Mutations in an antibody Fv against a Micromonospora flavin reductase

The binder covers two patches on Micromonospora flavin reductase: a loop that mixes arginines with nonpolar side chains, and the end of a helix with exposed backbone groups.

Target: MPDLAPAGEPVTACGGRLGRPHLPMRPLWRCRACGAEWPCQPARLSLLVEYRDDRVALLVYLATLMNEAGDQLAQLTAQPRVDLTDRFLTWARPR

Starting design: VH: QVQLVQSGAEVKKPGSSVKVSCKASGGTFSNSDIHWVRQAPGQGLEWIGRILVYNDKTNYNQKFKGRATITADKSTSTAYMELSSLRSEDTAVYYCARLYITASGARFYWGQGTLVTVSS VL: QIQLTQSPSSLSASVGDRVTITCSASSSDYNTYWYQQKPGKAPKAWIYYENRRASGVPSRFSGSGSGTDYTLTISSLQPEDFATYYCQQLTTTSLTFGGGTKVEIK

Modelled complex:
């Protein structure tokens, strides 16, 4: 059974090995490294590279995270509904 | 600019109740996640509970459940925390803290604190 | 429930020393904040998201973390840095605070 859930090694952009991994931090789902809404652009690129041969596995992984994020964010913000599909899934779908 | 202004200091007798107010300005009040935290003299910070103003959903530290009541009034942009059956160990500075979430980040903004002294 | 064990509870250090405060969480992956509090004042947001300095915070302050362990480092302690420092996690709907670290300049 293949490993379906690695976060992937983030692309280290600045300072070589001094860069921080682009991982989601709960419950706000902002990137540990850059503070942007996760998945941030570097995380997206890293994931696309890591899963280049198994896009279905990537989509299953991201859908699992999207569900967790949706539950947590609903406890923190008055925003009625946030369509997380564009944030978590749309950029990862095959052409 | 996000600001939280709390009501003034209070002196209370054991067995009574206190209600501390926290008036918010800046940002949209109905989007607020407002927390209450206290600090007894020489002690650390202790979470009491919170209210999500949008739907009035509250969550409480179990230690205070049954004694603490957190409410909000959207028309005055003011949150309240009421603590009943006061004892001397409830002497503390009570803070409100607002979690404010934007595209650029999520920040906690703190009120100035309200000293509540419980003594006979 | 989530617990934050902060150490040391107090420390005394000389101007120019490197100071490290640690905070160990019982659960990983939650957003972590650091606060500075001076006597008689409300806590001030100091570090957010583990490693981001709040506006006006000197660059000698840095935060880091690995797994459930988080640190606040002061690279060269200054007299104005004496204060109590708290770590805090936001765990969906609740706040959990570390016990605090009192830093005294000596």
């Amino acid at each position: 059974m293949p490993d379906l859930a690695p976060a992937g090694e983030p692309v280290t952009a600045c300072g070589g090995r001094l860069g921080r991994p682009h991982l989601p931090m709960r419950p706000l789902w902002r990137c540990r490294a850059c503070g942007a809404e996760w998945p941030c652009q570097p995380a997206r690129l890293s994931l696309l590279v890591e899963y280049r041969d198994d896009r279905v596995a990537l989509l299953v992984y991201l859908a699992t995270l999207m569900n967790e994020a949706g539950d947590q964010l609903a406890q923190l913000t008055a925003q009625p509904r946030v369509d997380l599909t564009d944030r978590f899934l749309t950029w990862a779908r095959p052409r | 600019q996000v600001q939280l202004v709390q009501s003034g200091a209070e002196v209370k007798k054991p067995g009574s109740s206190v209600k501390v107010s926290c008036k918010a300005s800046g940002g949209t009040f109905s989007n607020s996640d407002i927390h209450w935290v206290r600090q007894a003299p020489g002690q650390g910070l202790e979470w009491i509970g919170r209210i999500l103003v949008y739907n009035d959903k509250t969550n409480y530290n179990q230690k205070f459940k049954g004694r603490a009541t957190i409410t909000a009034d959207k028309s005055t942009s003011t949150a309240y925390m009421e603590l009943s059956s006061l004892r001397s160990e409830d002497t503390a500075v009570y803070y409100c803290a607002r979690l404010y979430i934007t595209a650029s980040g999520a920040r906690f903004y703190w009120g100035q604190g309200t000293l509540v002294t419980v003594s006979s | 429930q989530i617990q934050l064990t902060q150490s040391p509870s107090s420390l005394s250090a000389s101007v120019g020393d490197r100071v490290t405060i640690t905070c160990s969480a019982s659960s990983s992956d939650y957003n972590t904040y650091w606060y500075q509090q001076k006597p008689g004042k409300a806590p001030k947001a100091w570090i957010y998201y583990e490693n981001r300095r709040a506006s006006g915070v000197p660059s000698r302050f840095s935060g880091s973390g690995s797994g459930t362990d988080y640190t606040l480092t002061i690279s060269s302690l200054q007299p104005e840095d004496f204060a109590t420092y708290y770590c805090q996690q936001l765990t969906t709907t609740s706040l959990t605070f570390g016990g605090g670290t009192k830093v005294e300049i000596k």

Numbering is sequential along each chain and follows no antibody scheme. Initially, the light chain makes most of the contacts with the target loop, around M25 to C34, while the heavy chain makes most of those with the helix end, Q75 to A78. All structures are modeled, and every binding effect is a prediction rather than a measurement.

Mutant 1. The light chain changes D to Y at position 29, N to E at 31, E to Y at 50 and T to N at 92. In the starting design, these mutations seem very unfavorable to predicted binding. Light E50 formerly paired with target R20 and R32, and light N31 lay against M25 and L28. The mutant cannot be placed reliably, so its contacts offer no explanation.

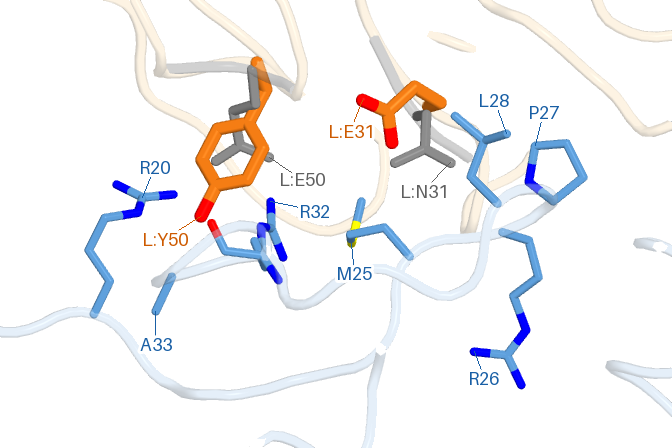
Light N31E and E50Y, overlaid on the earlier pose near target M25, R26 and R32, with old side chains gray, new ones orange and target residues blue. Here and below, any dashes link polar atoms that lie close in one sampled model; the description keeps to bonds found in a majority of the models.

Mutant 2. The predicted affinity conferred by D to N at heavy position 33 exceeds that of the starting design. The aspartate only grazed target L76, whereas asparagine hydrogen-bonds to the backbone of Q75 and L76. Its amide can donate to the free carbonyls at a helix end, which a carboxylate cannot, and this probably explains the gain. The mutation is kept.

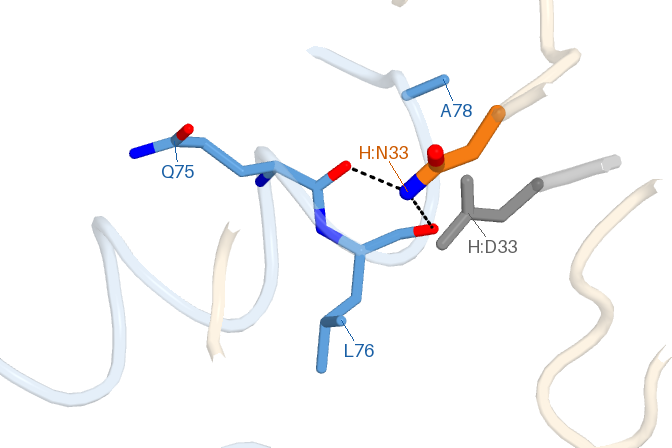
Heavy D33N beside target Q75, L76 and A78.

Mutant 3. Heavy N to T at position 33 and K to Q at 57 accompany light Y to W at 49 and R to E at 52. The set is a predicted loser by a wide margin. Heavy T33 retains the bond to target L76 but not to Q75, and heavy position 57 also loses its bond to Q75. The light mutations remove hydrogen bonds to target R30 and C34. Any of these losses could contribute.

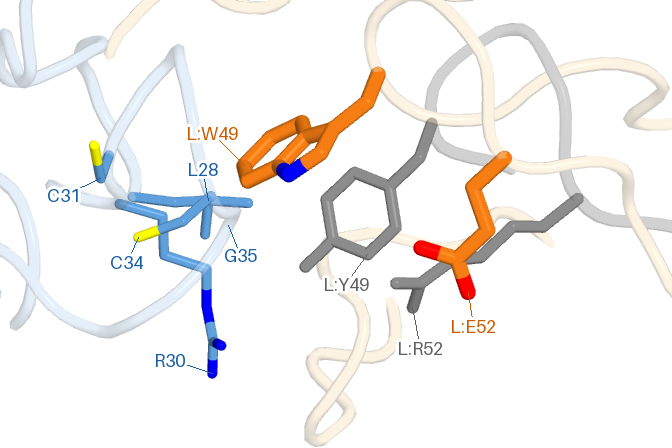
Light Y49W and R52E near target R30, C34 and G35.

Mutant 4. This variant of the best design so far, with heavy A to S at position 103 and light D to V at 29, N to A at 31 and E to D at 50, is a far weaker predicted binder. The mutated residues keep their contacts, so the cost may be indirect: heavy N33 loses its bond to the target Q75 backbone, and light Y49 its bond to R30.

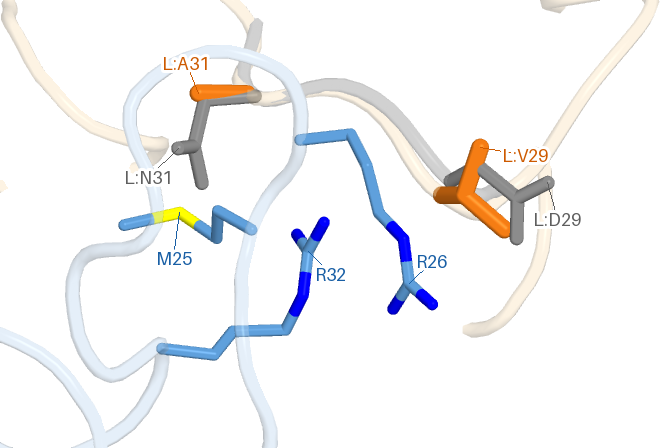
Light D29V and N31A near target M25, R26 and R32, with the old binder overlaid on the new pose.

Mutant 5. With heavy A to P at position 103 and light L to E at 90, predicted binding ends up much worse. No dependable pose emerges. Proline lacks the backbone NH that heavy A103 may use to bond with target R30, and glutamate puts a charge where light L90 met nonpolar P27 and L76. Either could be responsible.

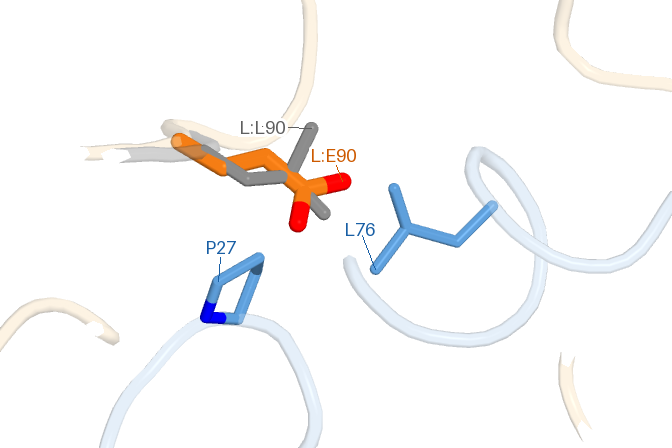
Light L90E with target P27 and L76.

Mutant 6. Heavy N to S at position 31 and L to V at 52, with light E to D at 50 and T to A at 91, appear strongly unfavorable to modeled binding. Light D50 preserves the salt bridges to target R20 and R32. However, the shorter heavy V52 no longer reaches target Q75, and heavy N33 and R50 lose their bonds to it, suggesting a looser hold on the helix end.

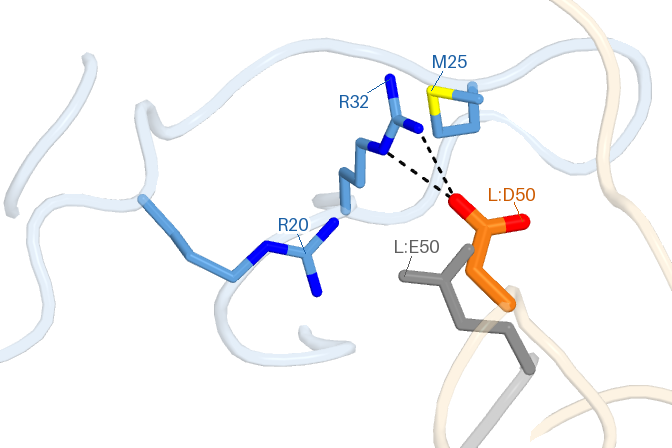
Light E50D near target R20, M25 and R32.

Mutant 7. The computed affinity conferred by light Y to D at position 30 and N to S at 31 exceeds that of the best design so far. Light position 30 gives up its packing against target R26. Where light N31 rested on M25, serine hydrogen-bonds to the R26 backbone and contacts L28. Its small polar side chain may fit the loop better, although neither mutation is tested alone. Both carry forward.

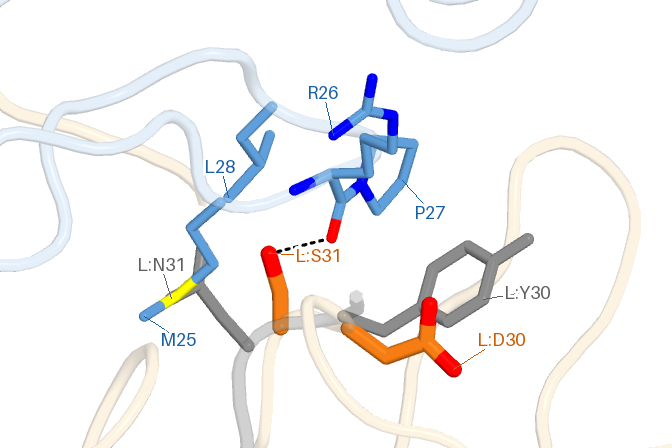
Light N31S and Y30D near target M25 to L28, with the old binder overlaid on the new pose.

Mutant 8. E to M at light position 50 can be called neutral for predicted binding. A salt bridge to target R32 gives way to packing against M25 and R32, so nonpolar contact apparently compensates for the charge pair. The mutation is not kept.

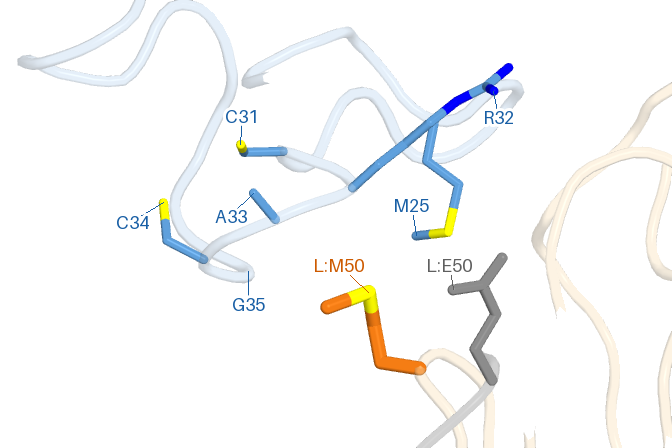
Light E50M beside target M25 and R32.

Mutant 9. A variant with heavy N to R at position 31 and R to F at 107, plus light D to V at 29 and D to Y at 30, is predicted to be a much weaker binder. Heavy R31 gains contact with target Q79, while heavy F107 finds no stable partner. Both new light residues lie against target R26, but the salt bridge from light D29 to R32 disappears. Removing neighboring acids beside an arginine-rich loop may be costly.

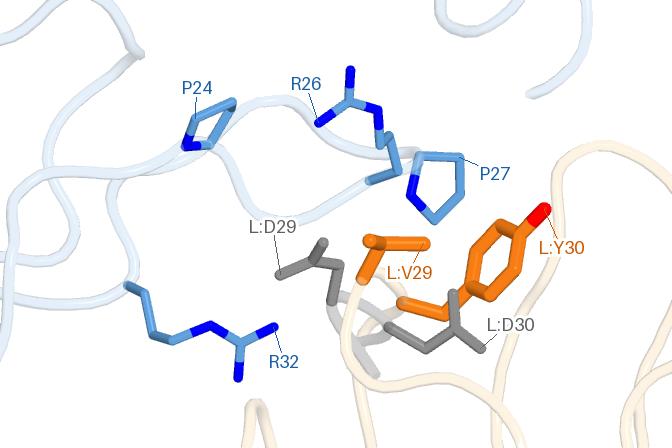
Light D29V and D30Y near target R26 and R32.

Mutant 10. As for heavy S to F at position 32 and Y to F at 109, with light R to G at 52 and A to S at 54, the binder is expected to bind worse. Glycine removes the contact of light R52 with target P6, while the other sites have little contact before or after. The pose shifts and light S31 loses a bond to the target R26 backbone, possibly adding to the cost.

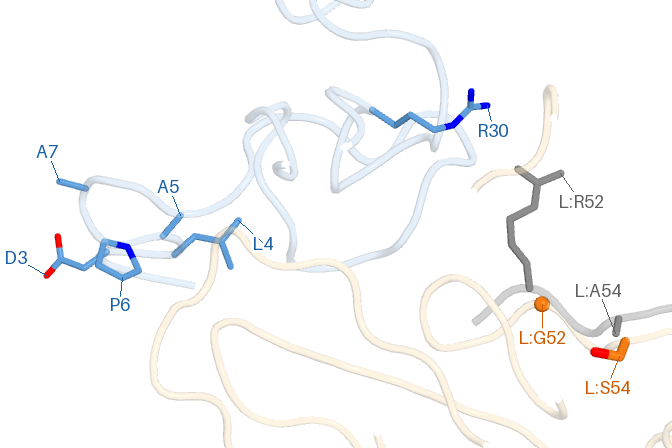
Light R52G and A54S near target D3, P6 and A7.

Mutant 11. Heavy S to G at position 32 and R to W at 107 seem unfavorable to predicted binding. Tryptophan packs against target A5 and P6, where arginine only brushed D3, and heavy position 32 stays at the fringe of A78. The binder shifts, however, and heavy N33 loses its bond to the target Q75 backbone, which may outweigh the new packing.

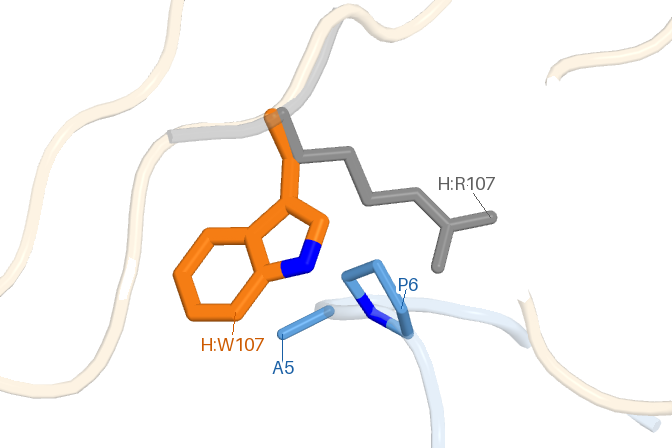
Heavy R107W beside target A5 and P6, with the old binder overlaid on the new pose.

Mutant 12. With heavy N to D at position 33, D to G at 56 and G to D at 105, plus light D to P at 29, predicted affinity falls far behind the best design so far. Reverting heavy position 33 removes its bonds to target Q75 and L76, a likely cost given mutant 2. Light P29 loses the links to target R26 and R32, and the pose moves. The other sites remain peripheral.

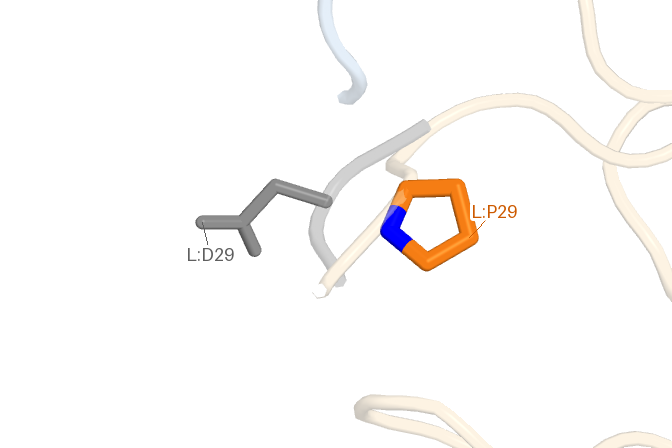
Light D29P, with the old binder overlaid on the new pose and no target residue near enough to draw.

Mutant 13. Heavy I to L at position 101 and A to Y at 106 join light Y to F at 49 and E to L at 50. The combination is a predicted winner over the best design so far. Heavy position 101 still contacts target L76 and T77, and 106 still contacts L28. Light F49 exchanges target L28 for G35, and light L50 replaces the R32 salt bridge with packing against M25 and R32. A better nonpolar fit is plausible, but no single mutation can be credited. All four are kept.

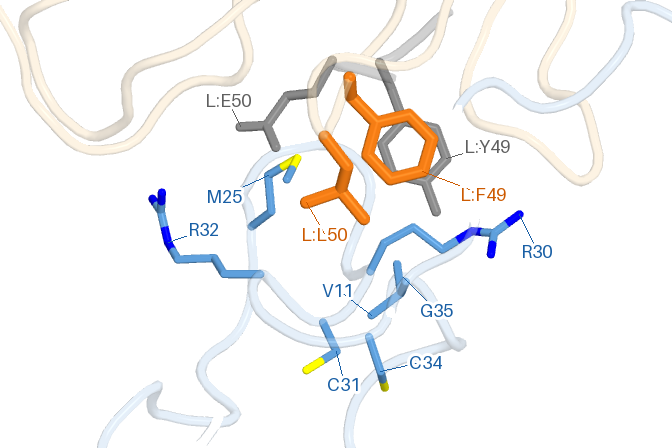
Light E50L and Y49F near target M25, R30, R32 and G35.

Mutant 14. As a variant of the best design so far, D to V at light position 29 is predicted to bind about equally well. The salt bridge to target R32 is lost and valine makes no lasting contact. In the shifted pose, light D30 bonds to the target R26 backbone, perhaps compensating. Aspartate stays.

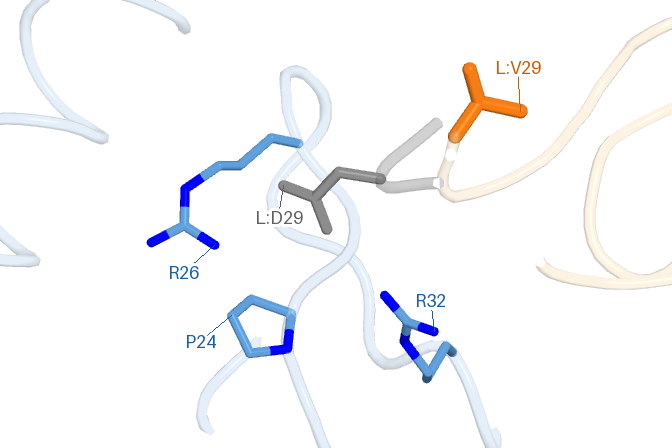
Light D29V near target P24, R26 and R32.

Mutant 15. As for T to S at heavy position 28, modeled binding ends up about as before. Neither residue engages the target consistently, which probably explains the result. Threonine stays.

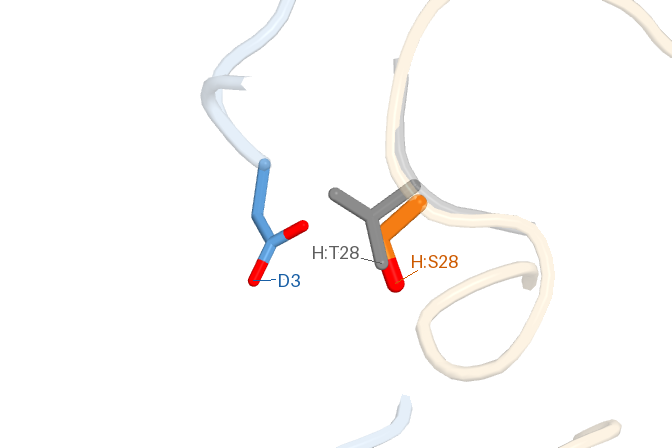
Heavy T28S and target D3, with the old binder overlaid on the new pose.

Mutant 16. Heavy S to M at position 32 and light R to N at 52 appear highly unfavorable to predicted binding. Heavy position 32 still only skims target A78. Light position 52 loses target A7, and light L50 loses M25. These modest changes do not fully explain so large a drop.

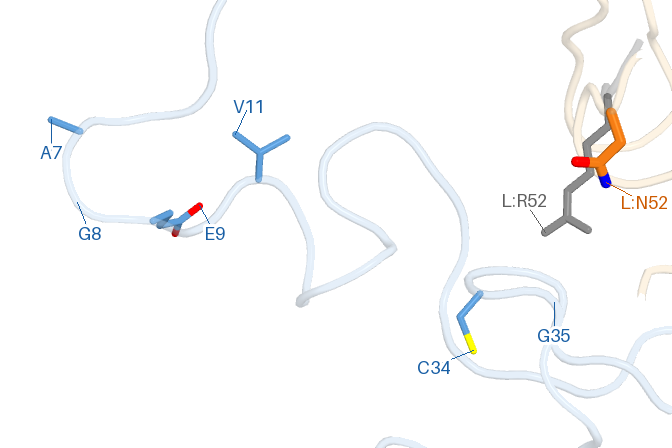
Light R52N near target A7, C34 and G35.

The best design overall is mutant 13, which also carries the mutations of mutants 2 and 7. Its interface is modeled confidently, and it is predicted to bind far better than the starting design.

Final design: VH: QVQLVQSGAEVKKPGSSVKVSCKASGGTFSNSNIHWVRQAPGQGLEWIGRILVYNDKTNYNQKFKGRATITADKSTSTAYMELSSLRSEDTAVYYCARLYLTASGYRFYWGQGTLVTVSS VL: QIQLTQSPSSLSASVGDRVTITCSASSSDDSTYWYQQKPGKAPKAWIYFLNRRASGVPSRFSGSGSGTDYTLTISSLQPEDFATYYCQQLTTTSLTFGGGTKVEIK

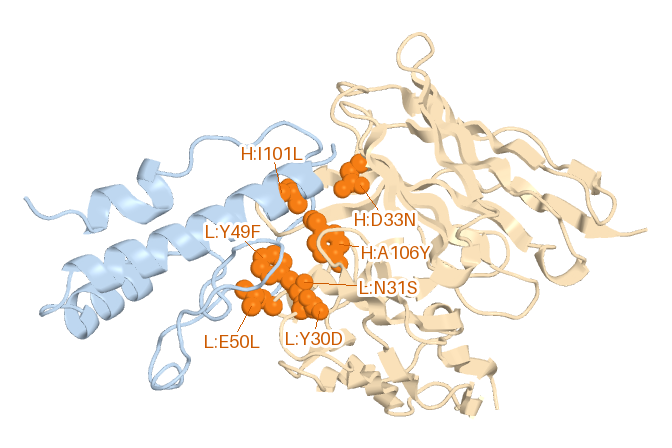
The final complex, with the target pale blue, the binder pale orange and side chains that differ from the start as orange spheres.

At the helix end, the predictions favor an amide at heavy position 33 that bonds to the backbone of target Q75 and L76, the only gain traced to a single mutation. Around it, heavy L52, Y54, L99 and L101 and light L90 supply nonpolar packing. At the target loop, they favor a small polar residue at light 31 together with aspartate at light 30, and hydrophobic side chains at light 49, light 50 and heavy 106 against target M25, L28, R30 and R32. The salt bridges from light 29 and 50 each appear dispensable when tested alone.

The predictions disfavor aspartate at heavy 33 and combinations that loosen that position's hold on target Q75. Replacing light R52 or heavy S32, introducing proline at contact sites, and placing a charge at light 90 also accompany weaker predicted binding, although each is seen only alongside other mutations.